Sequence changes in a nanobody designed against a DUF3343 domain-containing protein

Target, a DUF3343 domain-containing protein from Tissierellales: MAGRKYYLTVIRSRNHAVKLHYVLDILDSNKFHLVSTPCEIQAGCSYSIKFYNLNDLSIIENEAKELSIEIFGTFSFERKEGKNIIKRIN

Starting nanobody (the binder), numbered sequentially along its chain: QVQLQESGGGLVQAGGSLRLSCAASGRGFSRYIMGWFRQAPGKEREFVAAVNLGGDKTYYADSVKGRFTISRDNAKNTVFLQMNSLKPEDTAVYYCAGLRTLRGYRDPERYAYWGKGTQVTVSS

Predicted starting complex, target first:
């Protein structure tokens, strides 16, 4: 039984992550979630934007560019055969 | 690269109603903020309404608030403008447009994609 695949776009600045999430939530109230960045990514004490459809990454990138917010990277998370599989997308 | 085509314009008497549709073709409709603009002869193109990606937040020019309703159906790649209580000053060519980012949704220069427009004429 596999868990739902999801993505994290990591923003190292906490204040920038909150600002970006605020705008993303206005665009769509259901697509983008602000979460703490998992330690496995080694991005310090940071926040990430969690989302479920890779096609929506362009929305995050467009808003970040508009706001001059630097993205550390985007990672996929998937549970397969009882294991967490983490891959860097960008 | 979405292509937009408006329909539903026409001649209507003051106080009447029309419903405009904008059909989108191509990929990525659900990733755009969709807007309606209008342009009367001799005037600049002006903002009418916009709707966010999910359809749950809508924005209106003061001149149409309470009379017009924007909506979208992402499954059918369509955006709508329900126009009620029409006035002669609503006479214009109405354009559907697509915007990539939230900032500037009232500014026609920020919109990347435009339909060809549909004429709405409101007679007194």
């Amino acid at each position: 039984m596999a868990g739902r695949k999801y993505y994290l776009t990591v923003i190292r600045s906490r204040n920038h992550a909150v600002k970006l999430h605020y705008v993303l939530d206005i665009l769509d109230s259901n697509k983008f979630h602000l979460v703490s960045t998992p330690c496995e990514i080694q991005a310090g004490c940071s926040y990430s934007i969690k989302f479920y459809n890779l096609n929506d990454l362009s929305i995050i990138e467009n808003e970040a560019k508009e706001l001059s917010i630097e993205i550390f990277g985007t990672f996929s998370f998937e549970r397969k055969e009882g294991k967490n599989i983490i891959k860097r997308i960008n | 690269q979405v292509q937009l085509q408006e329909s539903g314009g026409g001649l209507v008497q003051a106080g009447g109603s029309l419903r405009l549709s904008c059909a989108a073709s191509g990929r990525g409709f659900s990733r755009y903020i969709m807007g309606w603009f209008r342009q009367a002869p001799g005037k600049e193109r002006e903002f009418v309404a916009a709707v966010n990606l999910g359809g749950d937040k809508t924005y209106y020019a003061d001149s149409v608030k309470g009379r017009f309703t924007i909506s979208r159906d992402n499954a059918k790649n369509t955006v709508f403008l329900q126009m009620n209580s029409l006035k002669p000053e609503d006479t214009a060519v109405y354009y559907c447009a697509g915007l990539r980012t939230l900032r500037g949704y009232r500014d026609p220069e920020r919109y990347a994609y435009w339909g060809k427009g549909t004429q709405v004429t409101v007679s007194s």

All structures and effects on binding described here were computed by a predictive model, and none was measured.

Round 1. The changes F29A/R31D/R100S ranked far lower than the starting design, and no reliable binding pose was predicted. In the binder's CDR1, Arg31 had rested against target Ile59, while Phe29 had no stable contact. Arg100 in CDR3 had only grazed target Asn62 and Glu63. Aspartate may have suited this acidic surface poorly, or Phe29 may have supported its loop, but the effects could not be separated.

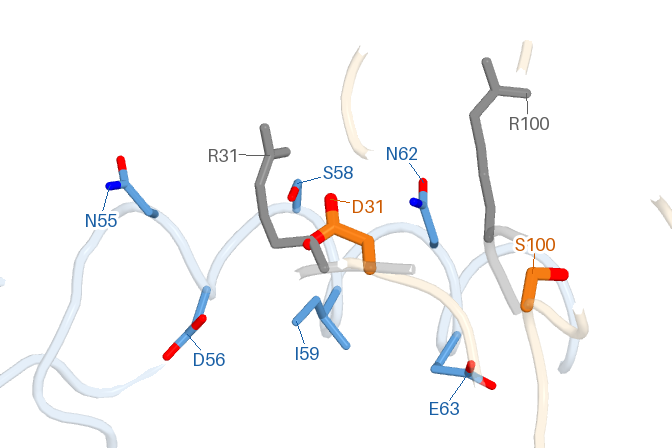
R31D/R100S near target Ile59, Asn62 and Glu63, with old side chains in gray, new ones in orange and target residues in blue. Each close-up shows one of several predicted models, with close polar atoms joined by dashes; the text counts only contacts that most of the models share.

Round 2. R100V alone increased predicted affinity and became the current lead. Where the long arginine had brushed target Asn62 and Glu63, valine packed against Asn62. A compact side chain seemed to fit this helix surface better, despite the loss of a positive charge near the glutamate.

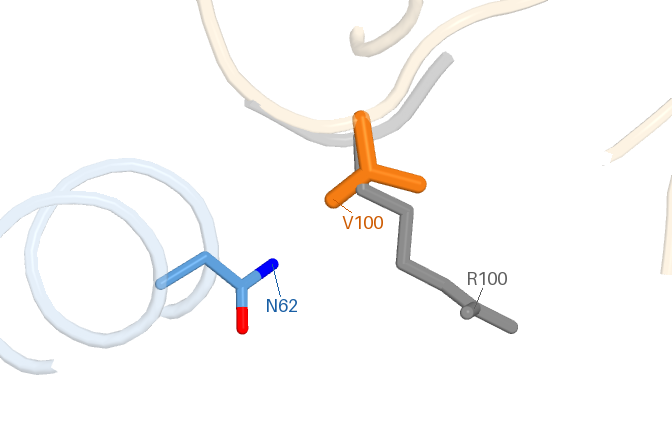
R100V beside target Asn62.

Round 3. With L53I in CDR2, the rank was essentially unchanged, and the current lead was kept. Isoleucine preserved leucine's main-chain hydrogen bond to target Leu27 and its packing against Leu27 and Ile59. It also reached the target's loop residues Asp28 and Lys31, and binder Gly54 gained a main-chain hydrogen bond to Leu27. These additions brought no evident benefit.

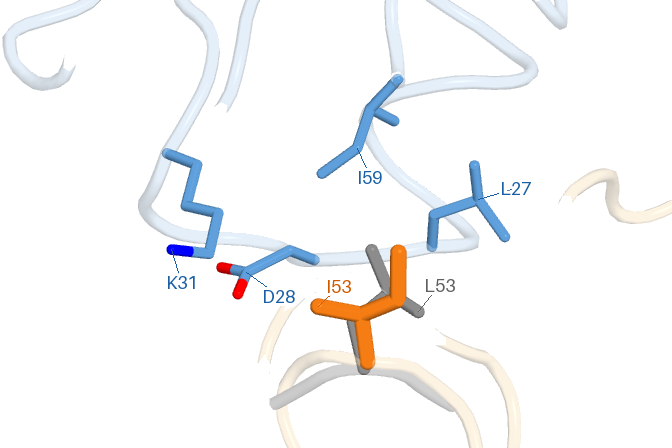
L53I among target Leu27, Asp28, Lys31 and Ile59.

Round 4. G54M/T101S/R110L ranked far below the current lead and yielded no dependable pose. Binder Gly54 had lain at the edge of target Leu27 and Asp28. In CDR3, Thr101 had packed against target Asn62 and Glu63, and Arg110 had formed a salt bridge with Glu66. Crowding by methionine, loss of the threonine methyl and removal of the charge were all possible causes.

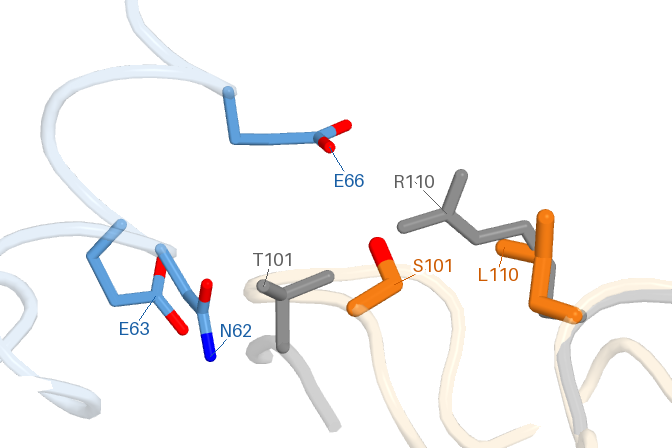
T101S/R110L, overlaid on the earlier design's pose, with target Asn62, Glu63 and Glu66.

Round 5. Predicted affinity rose with R31S/L53I/E109N, and all three changes were carried forward. Binder Ser31 touched target Ile59, as arginine had. Ile53 added packing against target Asp28, and the Gly54 hydrogen bond to Leu27 reappeared. Position 109 in CDR3 had no stable contact as either residue. Since L53I alone had been neutral, the gain probably required at least one of the other changes.

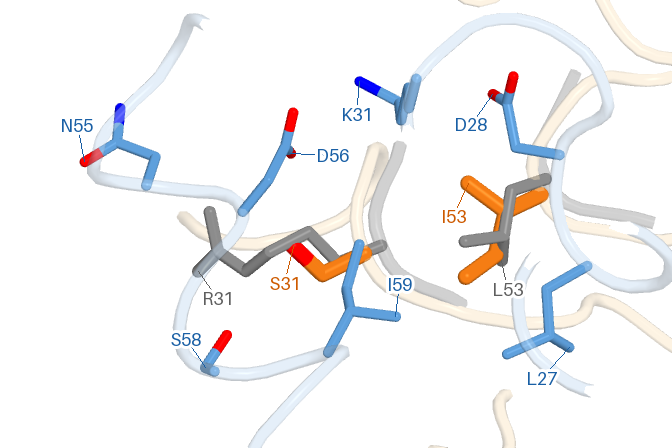
L53I/R31S with target Leu27, Asp28, Lys31 and Ile59.

Round 6. I53L/K57R/R103Y ranked lower than the new lead. The return to leucine was accompanied by loss of the contact with target Asp28 and of the Gly54 hydrogen bond. In CDR2, Arg57 lay against target Ile26 just as lysine had. In CDR3, Tyr103 still touched target Glu66 but could not keep Arg103's salt bridge to it. Either set of losses might have contributed.

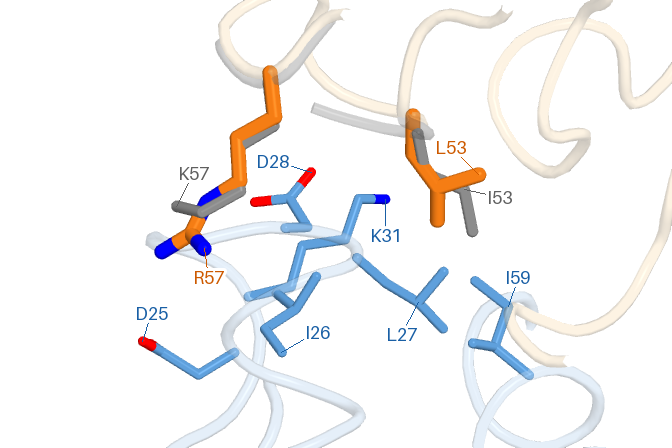
I53L/K57R near target Ile26, Leu27, Asp28 and Ile59.

Round 7. S31N/I53L decreased predicted affinity. Binder Asn31 stayed against target Ile59 and added a hydrogen bond to the backbone of Asn55, while Leu53 again lacked the Asp28 contact and the neighboring Gly54 bond was lost. The new polar contact may have been worth little, since such bonds form at the expense of bonds to water.

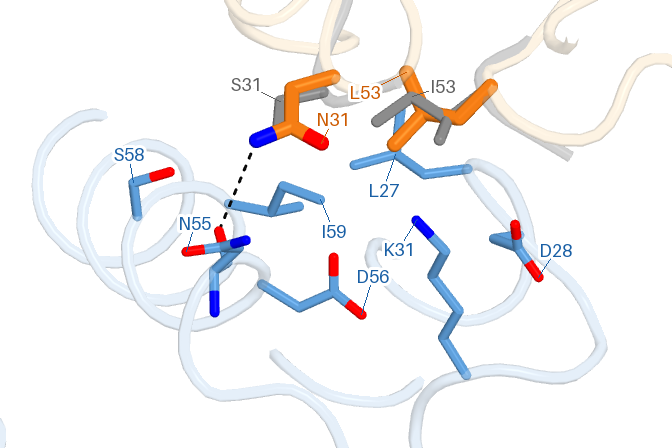
I53L/S31N with target Leu27, Asp28, Asn55 and Ile59.

Round 8. The single change I33V ranked far lower, and the model could no longer place the binder confidently. Ile33 in CDR1 had packed against target Leu27. Valine is shorter by just one carbon, which suggested that this hydrophobic contact depended on the full reach of isoleucine.

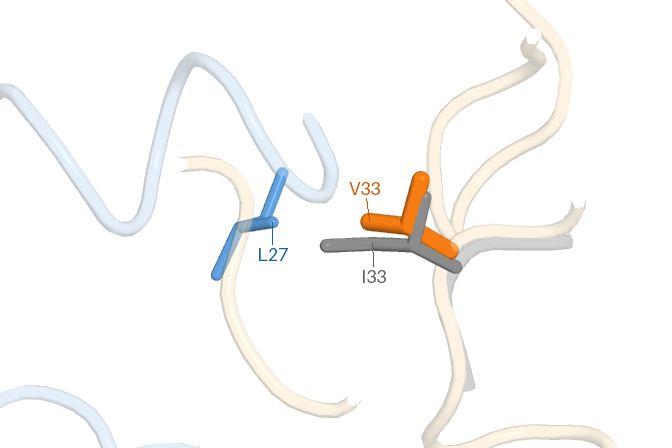
I33V beside target Leu27.

Round 9. For S31A/L102I, predicted affinity fell sharply. Binder Ala31 retained the contact with target Ile59. Leu102 in CDR3 had covered the target's helical patch of Val23, Ile26 and Leu27, whereas isoleucine reached only Leu27, although the backbone hydrogen bond to Glu63 survived. Branching closer to the backbone probably left the patch poorly filled, but L102I was not tested alone.

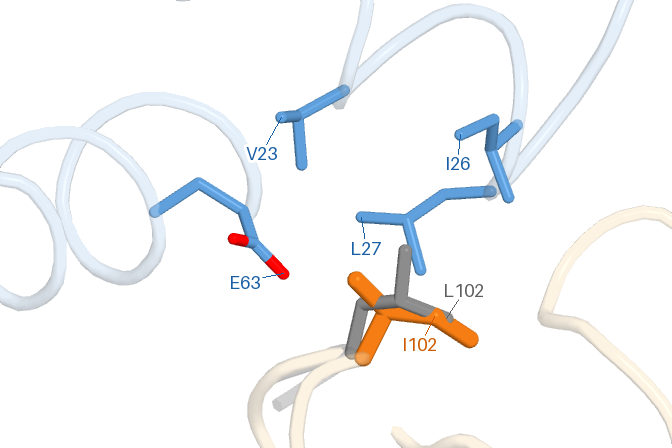
L102I with target Val23, Ile26, Leu27 and Glu63.

Round 10. V100Q/R110H ranked well below the current lead, with no trustworthy pose. Binder Val100, which touched target Asn62 and Glu63 only lightly in this lead, became longer and polar. Histidine, shorter than arginine and mostly uncharged at neutral pH, was unlikely to sustain the salt bridge from position 110 to target Glu66.

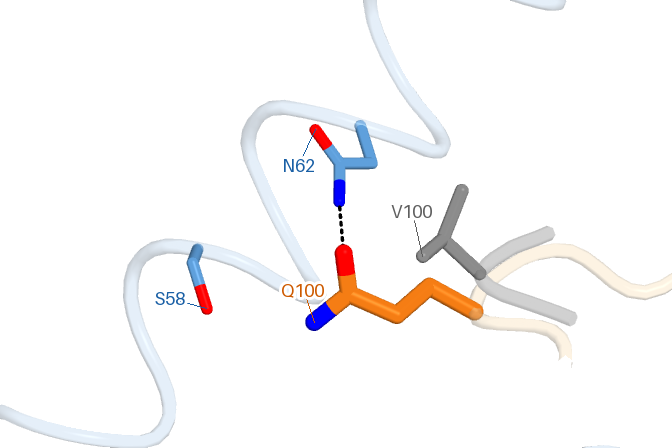
V100Q near target Ser58 and Asn62.

Round 11. A large drop in rank followed S31Y/I53T/V100Y, and no reliable complex was modelled. Tyrosines replaced two small binder residues, one facing target Ile59 and the other Asn62 and Glu63, and may have been too bulky. Threonine also put a hydroxyl where Ile53 had met the nonpolar target residues Leu27 and Ile59.

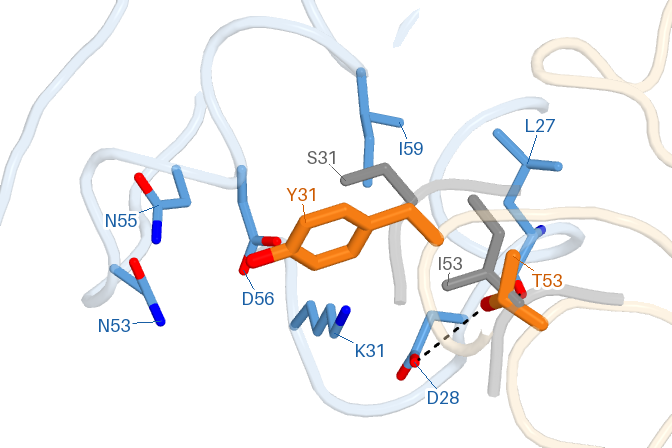
I53T/S31Y near target Leu27, Asp28, Asn55 and Ile59.

Round 12. T101F greatly decreased predicted affinity. Binder Thr101 had sat against target Asn62 and Glu63, but phenylalanine lost both contacts and touched Glu66 instead. The ring appeared too large for the place that threonine occupied on this polar helix face.

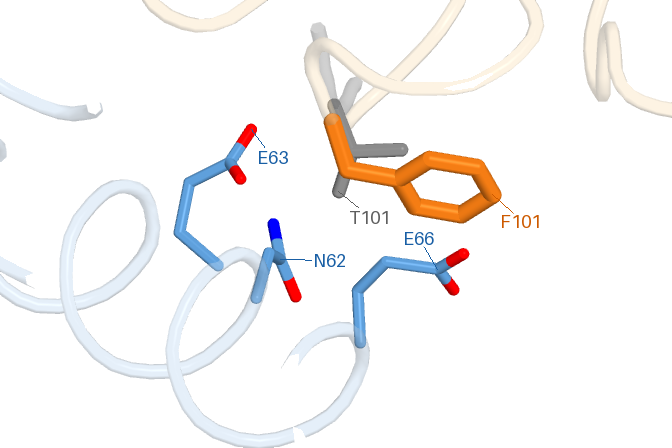
T101F with target Asn62, Glu63 and Glu66.

Round 13. S30G/Y105L ranked higher and became the current lead. Position 30 in CDR1 only skimmed target Ile59 before and after, and position 105 in CDR3 had no lasting target contact as either residue. Binder Thr101, however, gained packing against target Glu66. A small adjustment of the loops was possible, but the contacts did not reveal which change helped.

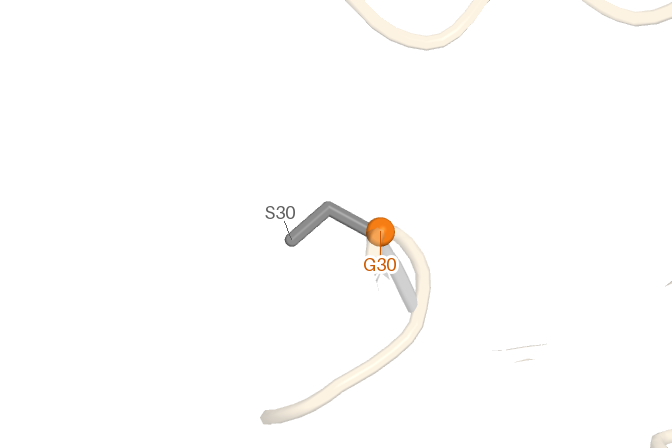
S30G, with no target residue close enough to be drawn.

Round 14. G54D/K57F in CDR2 ranked far lower than that lead and left the pose uncertain. Binder Gly54 had made a main-chain hydrogen bond to target Leu27, and Lys57 had packed against Ile26. Aspartate could have restricted the backbone or been repelled by target Asp28, while phenylalanine replaced a flexible, charged side chain with a rigid ring.

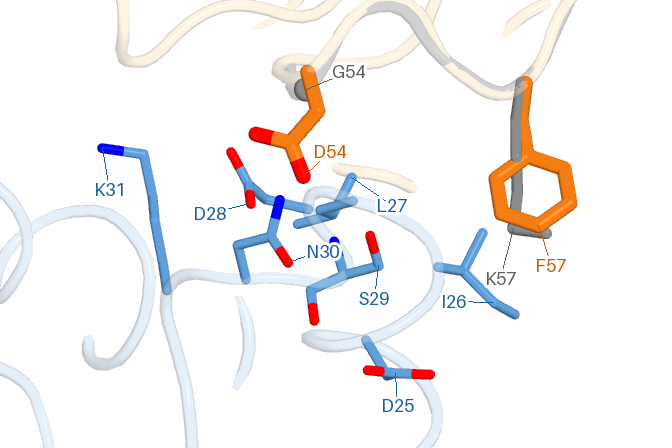
G54D/K57F, overlaid on the earlier design's pose, near target Asp25, Ile26, Leu27 and Asp28.

Round 15. Predicted affinity decreased steeply with I53D/V100I, for which no convincing pose emerged. Binder Ile53 had packed against target Leu27 and Ile59, and burying a carboxylate there would probably be costly. Isoleucine also enlarged the valine that had rested on target Asn62, with an effect that could not be judged separately.

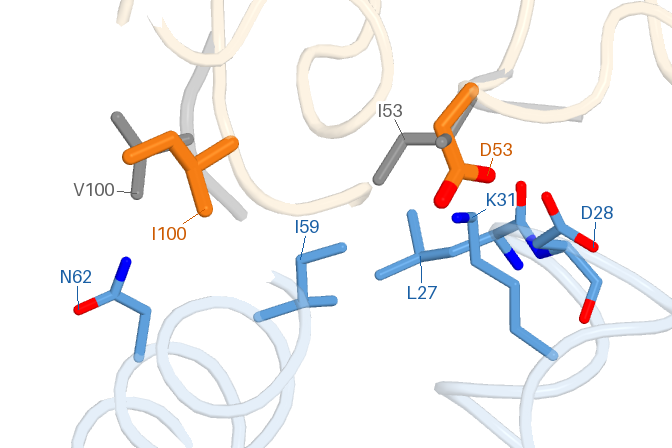
I53D/V100I, overlaid on the earlier design's pose, with target Leu27, Ile59 and Asn62.

Round 16. S31N/I53L/V100S ranked far below the current lead. Binder Asn31 again bonded to the backbone of target Asn55, and Leu53 kept isoleucine's contacts with Leu27 and Ile59. Ser100 only grazed target Asn62 and Glu63, losing valine's packing on Asn62. The drop exceeded that of round 7, hinting at a cost from serine, although the two rounds began from different leads.

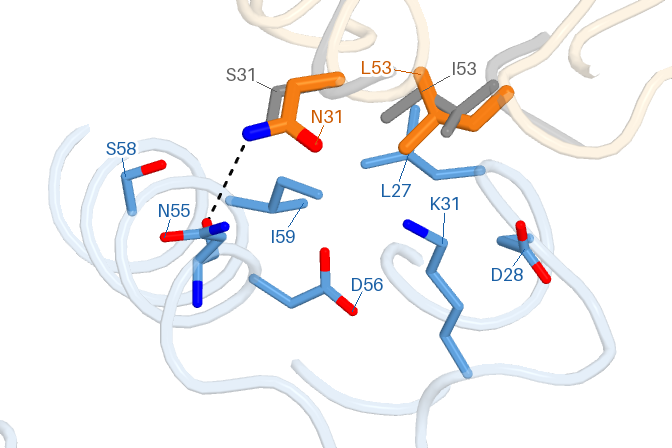
I53L/S31N near target Leu27, Asn55 and Ile59.

Round 17. R110M alone ranked far lower, and the binder had no well-defined pose. Methionine is long and flexible like arginine but cannot form its salt bridge with target Glu66. Together with the leucine and histidine variants of rounds 4 and 10, this suggested that binder position 110 needed the positive charge.

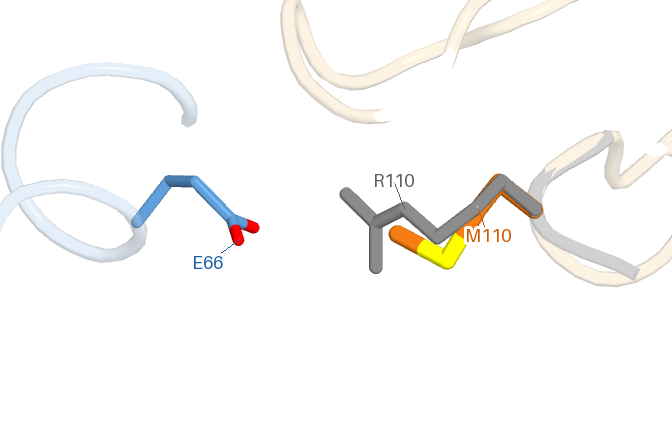
R110M, overlaid on the earlier design's pose, beside target Glu66.

The best design was the lead from round 13, carrying S30G/R31S/L53I/R100V/Y105L/E109N. It ranked far higher than the starting nanobody, and its interface was predicted with confidence.

Final sequence: QVQLQESGGGLVQAGGSLRLSCAASGRGFGSYIMGWFRQAPGKEREFVAAVNIGGDKTYYADSVKGRFTISRDNAKNTVFLQMNSLKPEDTAVYYCAGLVTLRGLRDPNRYAYWGKGTQVTVSS

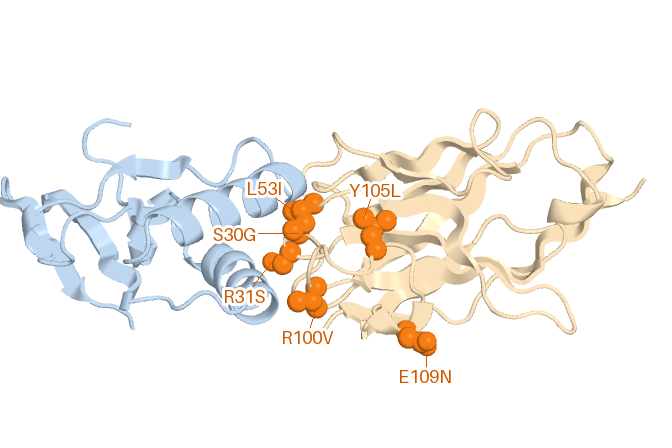
The whole final complex, with the target in pale blue, the binder in pale orange and side chains that differ from the start as orange spheres.

Overall, the predictions favored closely fitted aliphatic side chains on the target's hydrophobic patch of Val23, Ile26, Leu27 and Ile59. The binder supplied Ile33 against Leu27, Leu102 across Val23, Ile26 and Leu27, and isoleucine or leucine at position 53 against Leu27 and Ile59. Binder Asn52, Ile53 and Gly54 hydrogen-bonded to the target backbone at Ile26 and Leu27, with Lys57 resting on Ile26 and the small Ser31 on Ile59.

Along the target's polar helix face of Asn62, Glu63 and Glu66, the predictions favored compact, branched residues at binder positions 100 and 101, namely valine and threonine, and positive charge from Arg103 and Arg110 at Glu66. The clearest things to avoid, each shown by a single change, were shortening Ile33, placing a large ring at 101 and removing the charge at 110. Evidence from combined changes also argued, less firmly, against replacing Leu102 or Gly54, introducing polar residues at 53, putting tyrosine at 31 or 100, and adding aspartates opposite this acidic surface.